Researcher: Which surface does this antibody Fv cover on the bacterial UPF0102 protein A3F14_03155?

The target sequence is MRPMDSQVIGKSAEAAACHFLETKGLRLLEKNYHCFYGEIDLIMQDLDDVVFVEVRQRSSKDYGNALESITKPKIKKLVKAATHFLQKKHWLYTINSRFDIIAIQASHGKTEVNWVKNAFWVDT

The starting design is VH: QVQLVQSGAEVKKPGASVKVSCKASGYTFSESSDHWVRQAPGQGLEWMGYINLLYGYKKYNEKFKGKATMTSDTSASTAYMELSSLRSDDTAVYYCARLDFTGPEDTDYWGQGTTVTVSS VL: DIVMTQSPSTLSASVGDRVTITCKASQSVGGFVAWYQQKPGKAPKLLISDATHRASGVPSRFSGSGSGTEFTLTISSLQPDDFATYFCQQQFDEVLTFGQGTKLEIK

Here is the predicted structure of the unmutated complex.
Amino acid sequence: MRPMDSQVIGKSAEAAACHFLETKGLRLLEKNYHCFYGEIDLIMQDLDDVVFVEVRQRSSKDYGNALESITKPKIKKLVKAATHFLQKKHWLYTINSRFDIIAIQASHGKTEVNWVKNAFWVDT
Amino acid sequence: QVQLVQSGAEVKKPGASVKVSCKASGYTFSESSDHWVRQAPGQGLEWMGYINLLYGYKKYNEKFKGKATMTSDTSASTAYMELSSLRSDDTAVYYCARLDFTGPEDTDYWGQGTTVTVSS
Amino acid sequence: DIVMTQSPSTLSASVGDRVTITCKASQSVGGFVAWYQQKPGKAPKLLISDATHRASGVPSRFSGSGSGTEFTLTISSLQPDDFATYFCQQQFDEVLTFGQGTKLEIK
């Protein structure tokens, strides 16, 4: 049996992440934004900020934290996809944005959520 | 380093099909999108579509819907494009490309091109 | 589809010349424009991404500018290796479109 790939998130993990963030006061703008650069799992609004969310699902055999598992190519894809979204909305250079990671792990019949705000910075 | 290697030239009769392959090495295939671009003899470049290899998400240029079918085999690091119901005006060089800058260099990557010739 | 119109279609120039190729989009594409060089029988090669960013290994004599609907590729001092066909491409819309190309020939 192949372990769940942390780069491929099931709909239940994505829904759990979205729900968690909504309980923290964030509002959903869009799910699964696609362009040719890549995909953004969740796009949320936190007050005046647009928050681009990468959802990670860890198996019990994963030893790294969510931040350590984000590769440079993945960051490049997220940044380009986010820029594309902001341009489409006419928000580029007019709205504050950030990148967050939600790591979800099922352990002993319960779901653990780890939220890393400002998981990486974007050079402009 | 990074290399996109396409299948060899094909000569086909009108009405036939052809499947062009594009195998990547030195590159993480699962997180990339593979683009297909054609160039008819003496003509410019035409974007045909892309397939995201991890999620299977596809986008076709409407001009090529029904003509082209893009697929992939992530375990083989290979993208495919099948052209159906070939006509003489499908004669062109077909390129695969990675345009998302996820490779080791800050640039795109292109296959060498596959010439498809459709003649009676 | 967003139409990308290049000018001129053909450009004759000498080694050492400064050349400018323009590309106009039928609607705004922000900064999502790439420039490519293509030599006969070869795949295109990326020169400029995001309107202004030189790709890895591209000589500094190549520069890009523009945003919105008008974009320019400039070669500051033409070299023998630069005689080729040049294409712009918008990468903003769901359907990516190329300009028709500009053939740069030796005068």

Modeller: It covers a loop bearing F36 and Y37, the adjoining strands and a lysine-rich helical face. All structures and binding outcomes here are computed estimates, not measurements. Binder residues carry H: (heavy) or L: (light), target residues have no prefix, and numbering is sequential along each chain.

Researcher: H:D100 packs against Y37 and salt-bridges K77, while H:G103 grazes K76. Is H:D100P + H:G103Q harmful or helpful to the complex?

Modeller: Harmful, by prediction. Neither new residue holds a contact, the binder shifts, and H:T102 leaves K77. Proline may distort CDR-H3.

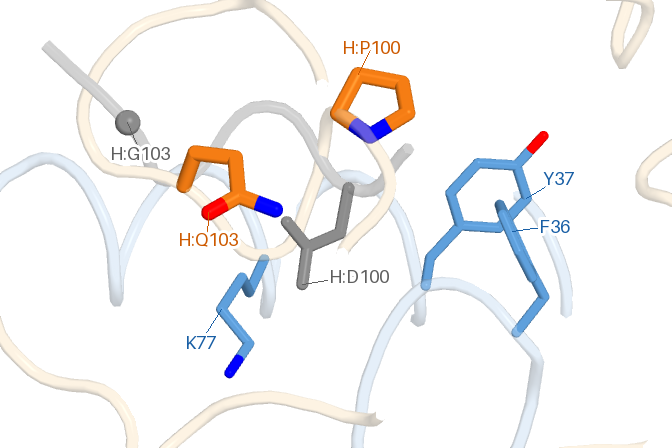
H:D100P + H:G103Q near F36, Y37 and K77, with old side chains gray, new ones orange and target residues blue. Here and below, any dashes link polar atoms that lie close in one sampled model; the text goes by what most predictions agree on, which may be fewer bonds.

Researcher: H:T102 rests on K77; L:F92 lies against Q87 and K88, with a backbone hydrogen bond to H84. Does H:T102D + L:F92Y push affinity up or down?

Modeller: Down, in the model. Both positions keep their contacts and H:Y57 gains a hydrogen bond to H34, so the contacts don't explain the drop.

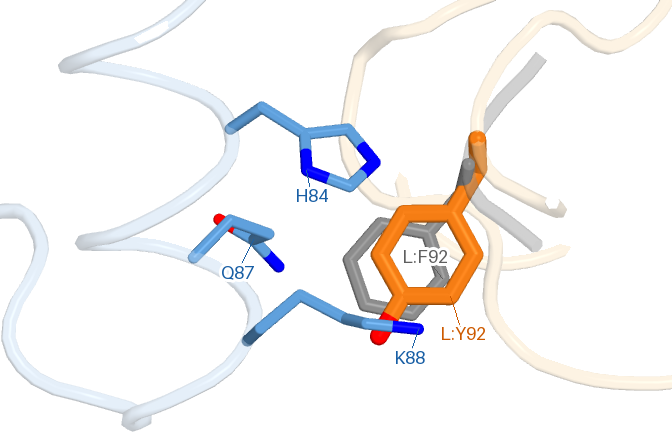
L:F92Y beside H84, Q87 and K88.

Researcher: H:L99 brushes F36, and H:F101 meets K80 and makes a backbone hydrogen bond with K76. Does H:L99I + H:F101W make a better binder?

Modeller: No, a worse one is predicted. Isoleucine settles against F36, but tryptophan loses both lysines and only skims Y37. Its bulk may be what shifts the pose.

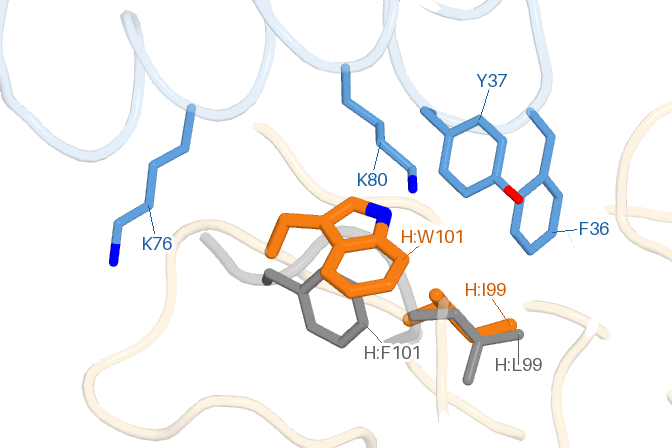
H:L99I + H:F101W among F36, Y37, K76 and K80.

Researcher: H:Y55 in CDR-H2 leans on E39, and H:E105 grazes K76. If built, would H:Y55S + H:E105D beat the incumbent?

Modeller: Most likely, yes, by prediction, and both mutations carry forward. Serine hydrogen-bonds to E39. H:D105 has no stable contact, but H:D106 gains a salt bridge to K76, while H:E31 loses its backbone bond to K77. A small hydroxyl side chain plausibly suits the carboxylate better than a ring, though neither mutation is isolated.

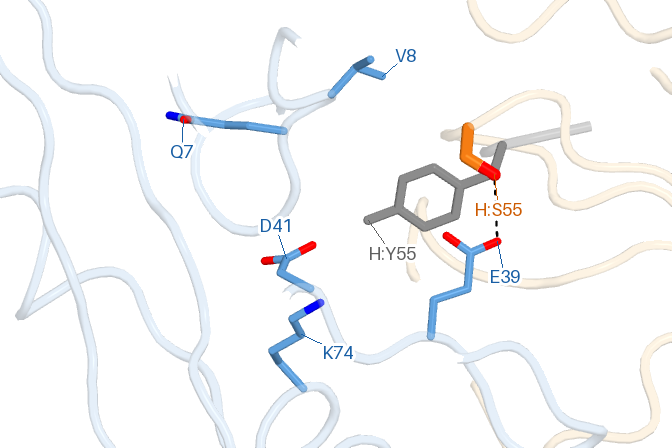
H:Y55S with E39 and nearby Q7, V8, D41 and K74.

Researcher: H:T102 sits against K77, and L:Q91 against F36. Would H:T102E + L:Q91E hurt the binder's grip?

Modeller: Yes, it weakens predicted binding. H:E102 scarcely reaches P73 and K77, while L:E91 stays on F36. Looser packing or a charge buried beside that ring could be responsible.

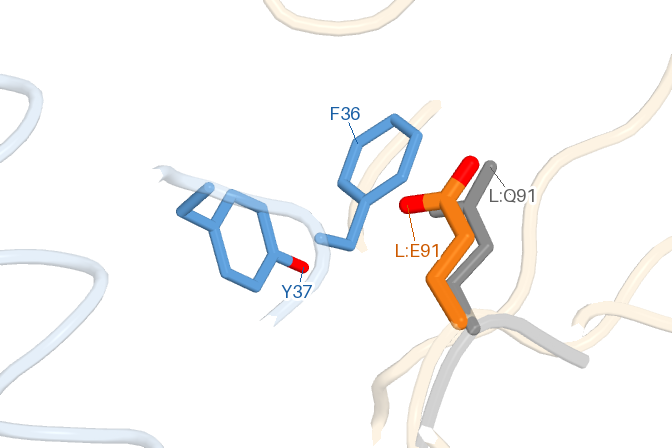
L:Q91E beside F36 and Y37.

Researcher: H:Y57 packs against H34, which L:E94 only brushes. Is H:Y57S + L:E94V harmful or helpful?

Modeller: Very harmful, the predictions say. Neither replacement holds the target, and H:N52 and H:S55 lose their hydrogen bonds to E39, although L:Q91 gains one to Y37. The tyrosine may brace CDR-H2 against the strands.

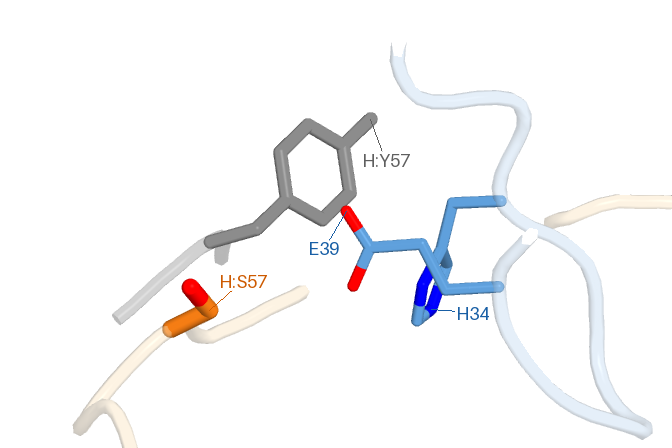
H:Y57S near H34 and E39.

Researcher: H:N52 hydrogen-bonds to E39; L:D50 hydrogen-bonds to Y37 and salt-bridges K80. Which way does H:N52H + L:D50M move affinity?

Modeller: Neither way, as modelled, so the incumbent stays. The E39 hydrogen bonds go, as do salt bridges to K76, K77 and K80. Methionine packs against Y37, and H:F101 against F36 and Y37, perhaps compensating.

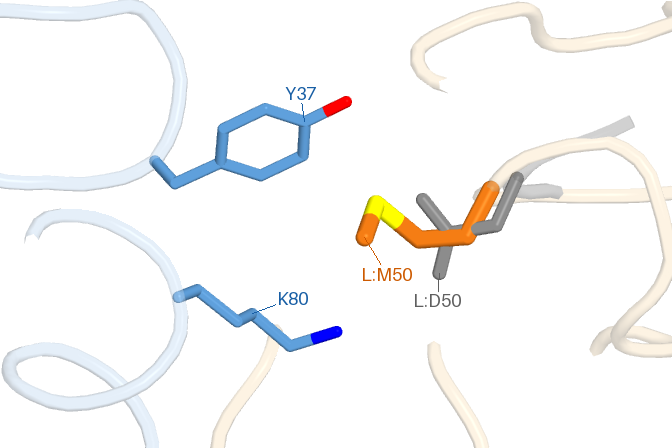
L:D50M beside Y37 and K80.

Researcher: H:F29 in CDR-H1 contacts D5, K74 and K77, while H:F101 now just skims K76 and K80. Does H:F29K + H:F101D improve the binder?

Modeller: No, predicted binding is about the same. Lysine grazes P73 and aspartate has no lasting partner. New contacts from H:S55 to Q7 and H:T102 to K76 may offset the lost packing.

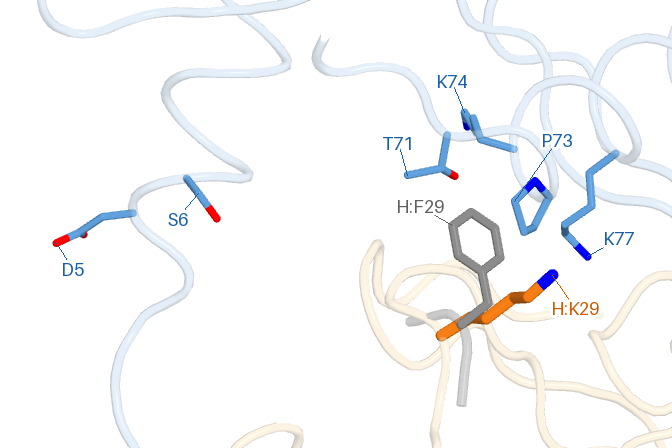
H:F29K near D5, P73, K74 and K77.

Researcher: H:S33 in CDR-H1 has no stable contact, and L:L96 in CDR-L3 touches F36. Would H:S33N + L:L96A beat the incumbent?

Modeller: Yes, it is expected to, and both mutations are kept. Asparagine hydrogen-bonds to the backbone of C35 and F36, and alanine still touches F36. H:H35 gains a bond to the F36 backbone, H:Y50 packs against C35, and H:E31 regains its K77 backbone bond, though H:D100 loses its salt bridge. The longer amide and smaller alanine may together seat the target loop more snugly.

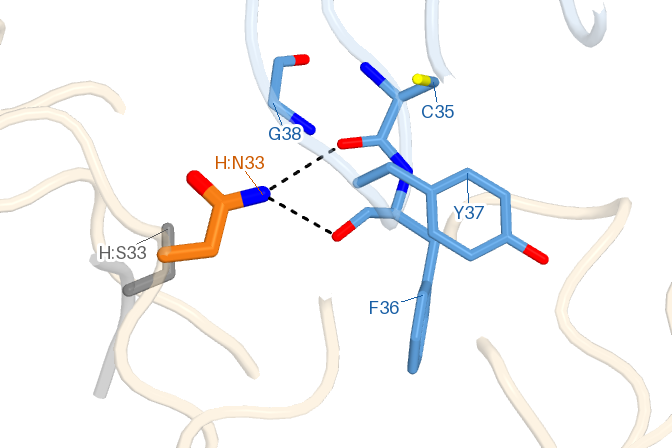
H:S33N alongside C35, F36, Y37 and G38.

Researcher: L:H53 has no regular partner, and L:F92 still engages H84, Q87 and K88. Would L:H53T + L:F92Y hurt the grip?

Modeller: No, computed binding holds steady. Threonine is likewise unengaged, and tyrosine keeps H84 and K88. Losing its Q87 contact and the H:H35 bond to F36 apparently costs little.

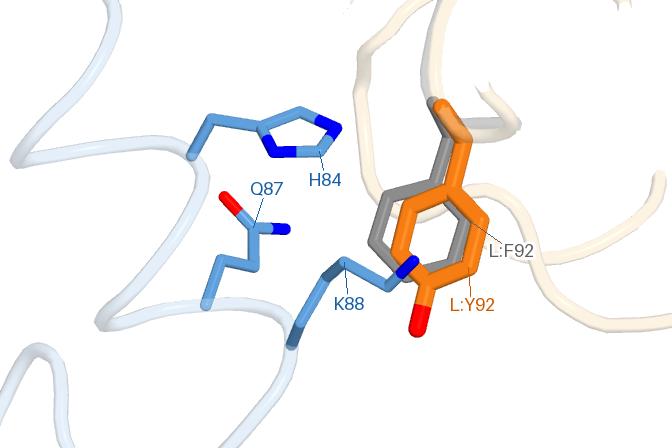
L:F92Y with H84, Q87 and K88.

Researcher: H:D106 salt-bridges K76, and L:F32 spans Y37, T83, H84 and Q87. Is H:D106Y + L:F32S harmful or helpful?

Modeller: Neither; this step is predicted to be roughly neutral. Serine only brushes Y37 and Q87, and several heavy-chain contacts with C35 and F36 disappear. Tyrosine packs against and hydrogen-bonds to K80, which may help balance that.

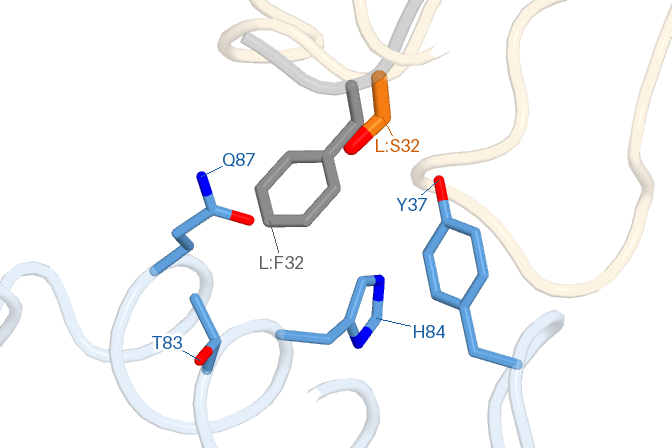
L:F32S near Y37, T83, H84 and Q87.

Researcher: H:S55 hydrogen-bonds to E39, and L:F92 meets H84, Q87 and K88. Does H:S55N + L:F92Y push affinity up or down?

Modeller: Neither direction, it seems from the model. Asparagine keeps the E39 bond, suggesting either small polar residue serves. Tyrosine again loses Q87, and contacts around C35 and F36 rearrange.

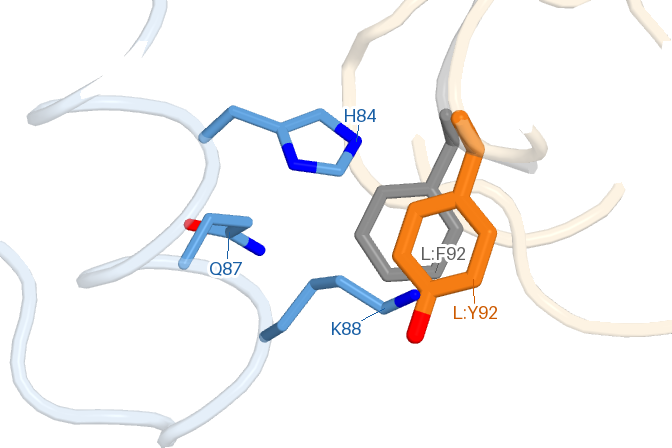
L:F92Y next to H84, Q87 and K88.

Researcher: H:E31 salt-bridges K74 and K77 but lies near the like-charged E54; H:T102 touches P73, K76 and K77. Does H:E31S + H:T102I make a better binder?

Modeller: No, it is predicted to be no different. Serine hydrogen-bonds to K77, and isoleucine preserves threonine's packing. Less repulsion from E54 may repay the lost salt bridges.

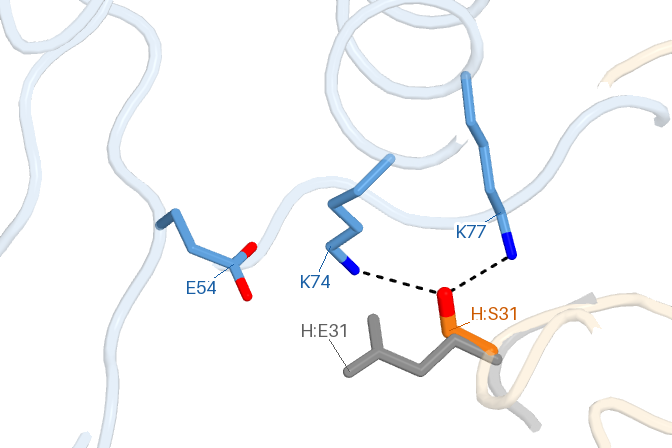
H:E31S among E54, K74 and K77.

Researcher: H:E31 pairs with those same lysines, and H:D106 with K76. Would H:E31D + H:D106G beat the incumbent?

Modeller: Probably not; they are modelled as even. Aspartate keeps the K74 salt bridge and K77 backbone bond, while glycine gives up K76. New H:L54 packing against Q7 and V8 may compensate.

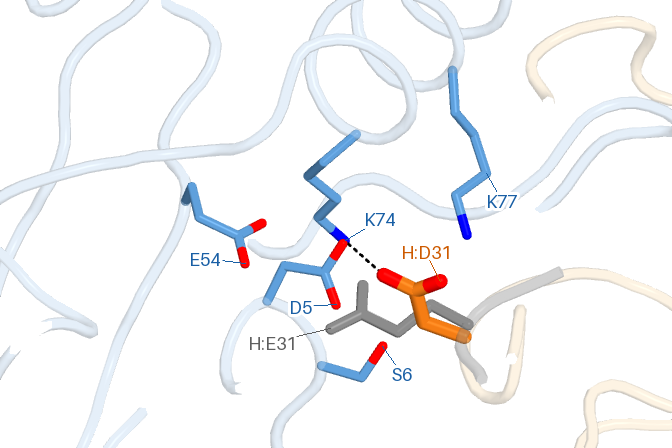
H:E31D near E54, K74 and K77.

Researcher: H:Y27 rests on P73, and H:G103 has no stable contact. Would H:Y27F + H:G103D hurt the grip?

Modeller: No, binding is expected to hold. Phenylalanine leaves P73 and aspartate takes it up, possibly an even trade, while H:S32 and H:D100 gain polar contacts with K77.

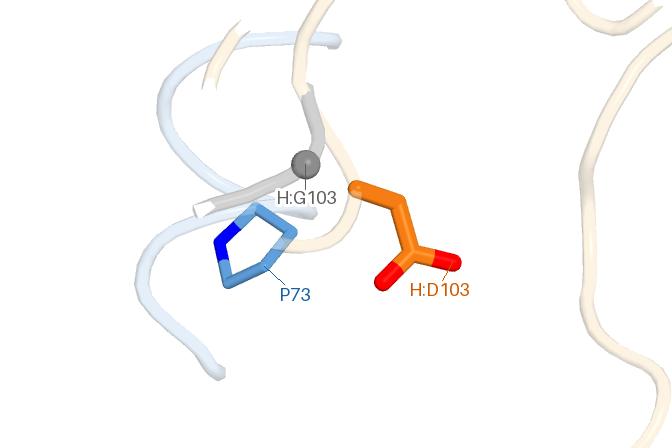
H:G103D beside P73.

Researcher: Which design comes out best overall?

Modeller: The one carrying H:S33N + H:Y55S + H:E105D + L:L96A. It is predicted to bind far better than the start, with a confidently modelled interface.

Its sequence is VH: QVQLVQSGAEVKKPGASVKVSCKASGYTFSESNDHWVRQAPGQGLEWMGYINLLSGYKKYNEKFKGKATMTSDTSASTAYMELSSLRSDDTAVYYCARLDFTGPDDTDYWGQGTTVTVSS VL: DIVMTQSPSTLSASVGDRVTITCKASQSVGGFVAWYQQKPGKAPKLLISDATHRASGVPSRFSGSGSGTEFTLTISSLQPDDFATYFCQQQFDEVATFGQGTKLEIK

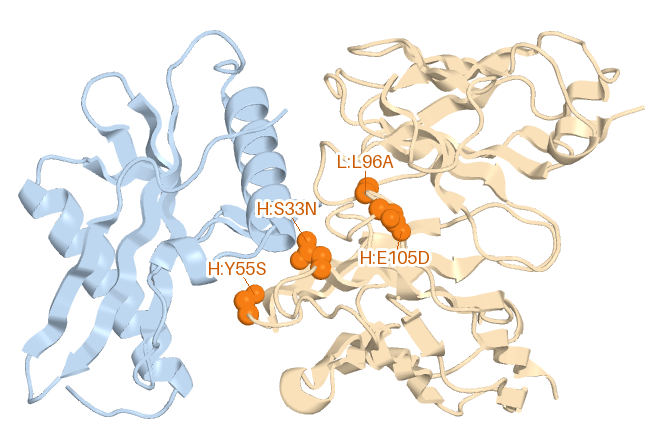
The final complex, with the target pale blue, the binder pale orange and mutated side chains as orange spheres.

Researcher: What does this target want from a binder?

Modeller: The predictions favor enclosing F36 with H:H35, H:L99, L:Q91 and L:A96, while an amide at H:33 bonds to the target backbone. Along the strands, they favor a small hydrogen-bond donor at H:55 for E39 and an aromatic at H:57 for H34.

On the helical face, the best design uses acids at H:31, H:106 and L:50 for the lysines, and aromatics at L:32 and L:92 around H84, although replacements there can break even.

The predictions disfavor acids at H:102 despite the nearby lysines; threonine or isoleucine fits better. They also caution against proline at H:100, tryptophan at H:101, glutamate at L:91 and especially losing the H:Y57 ring. Since every step pairs two mutations, these single-position preferences remain inferences.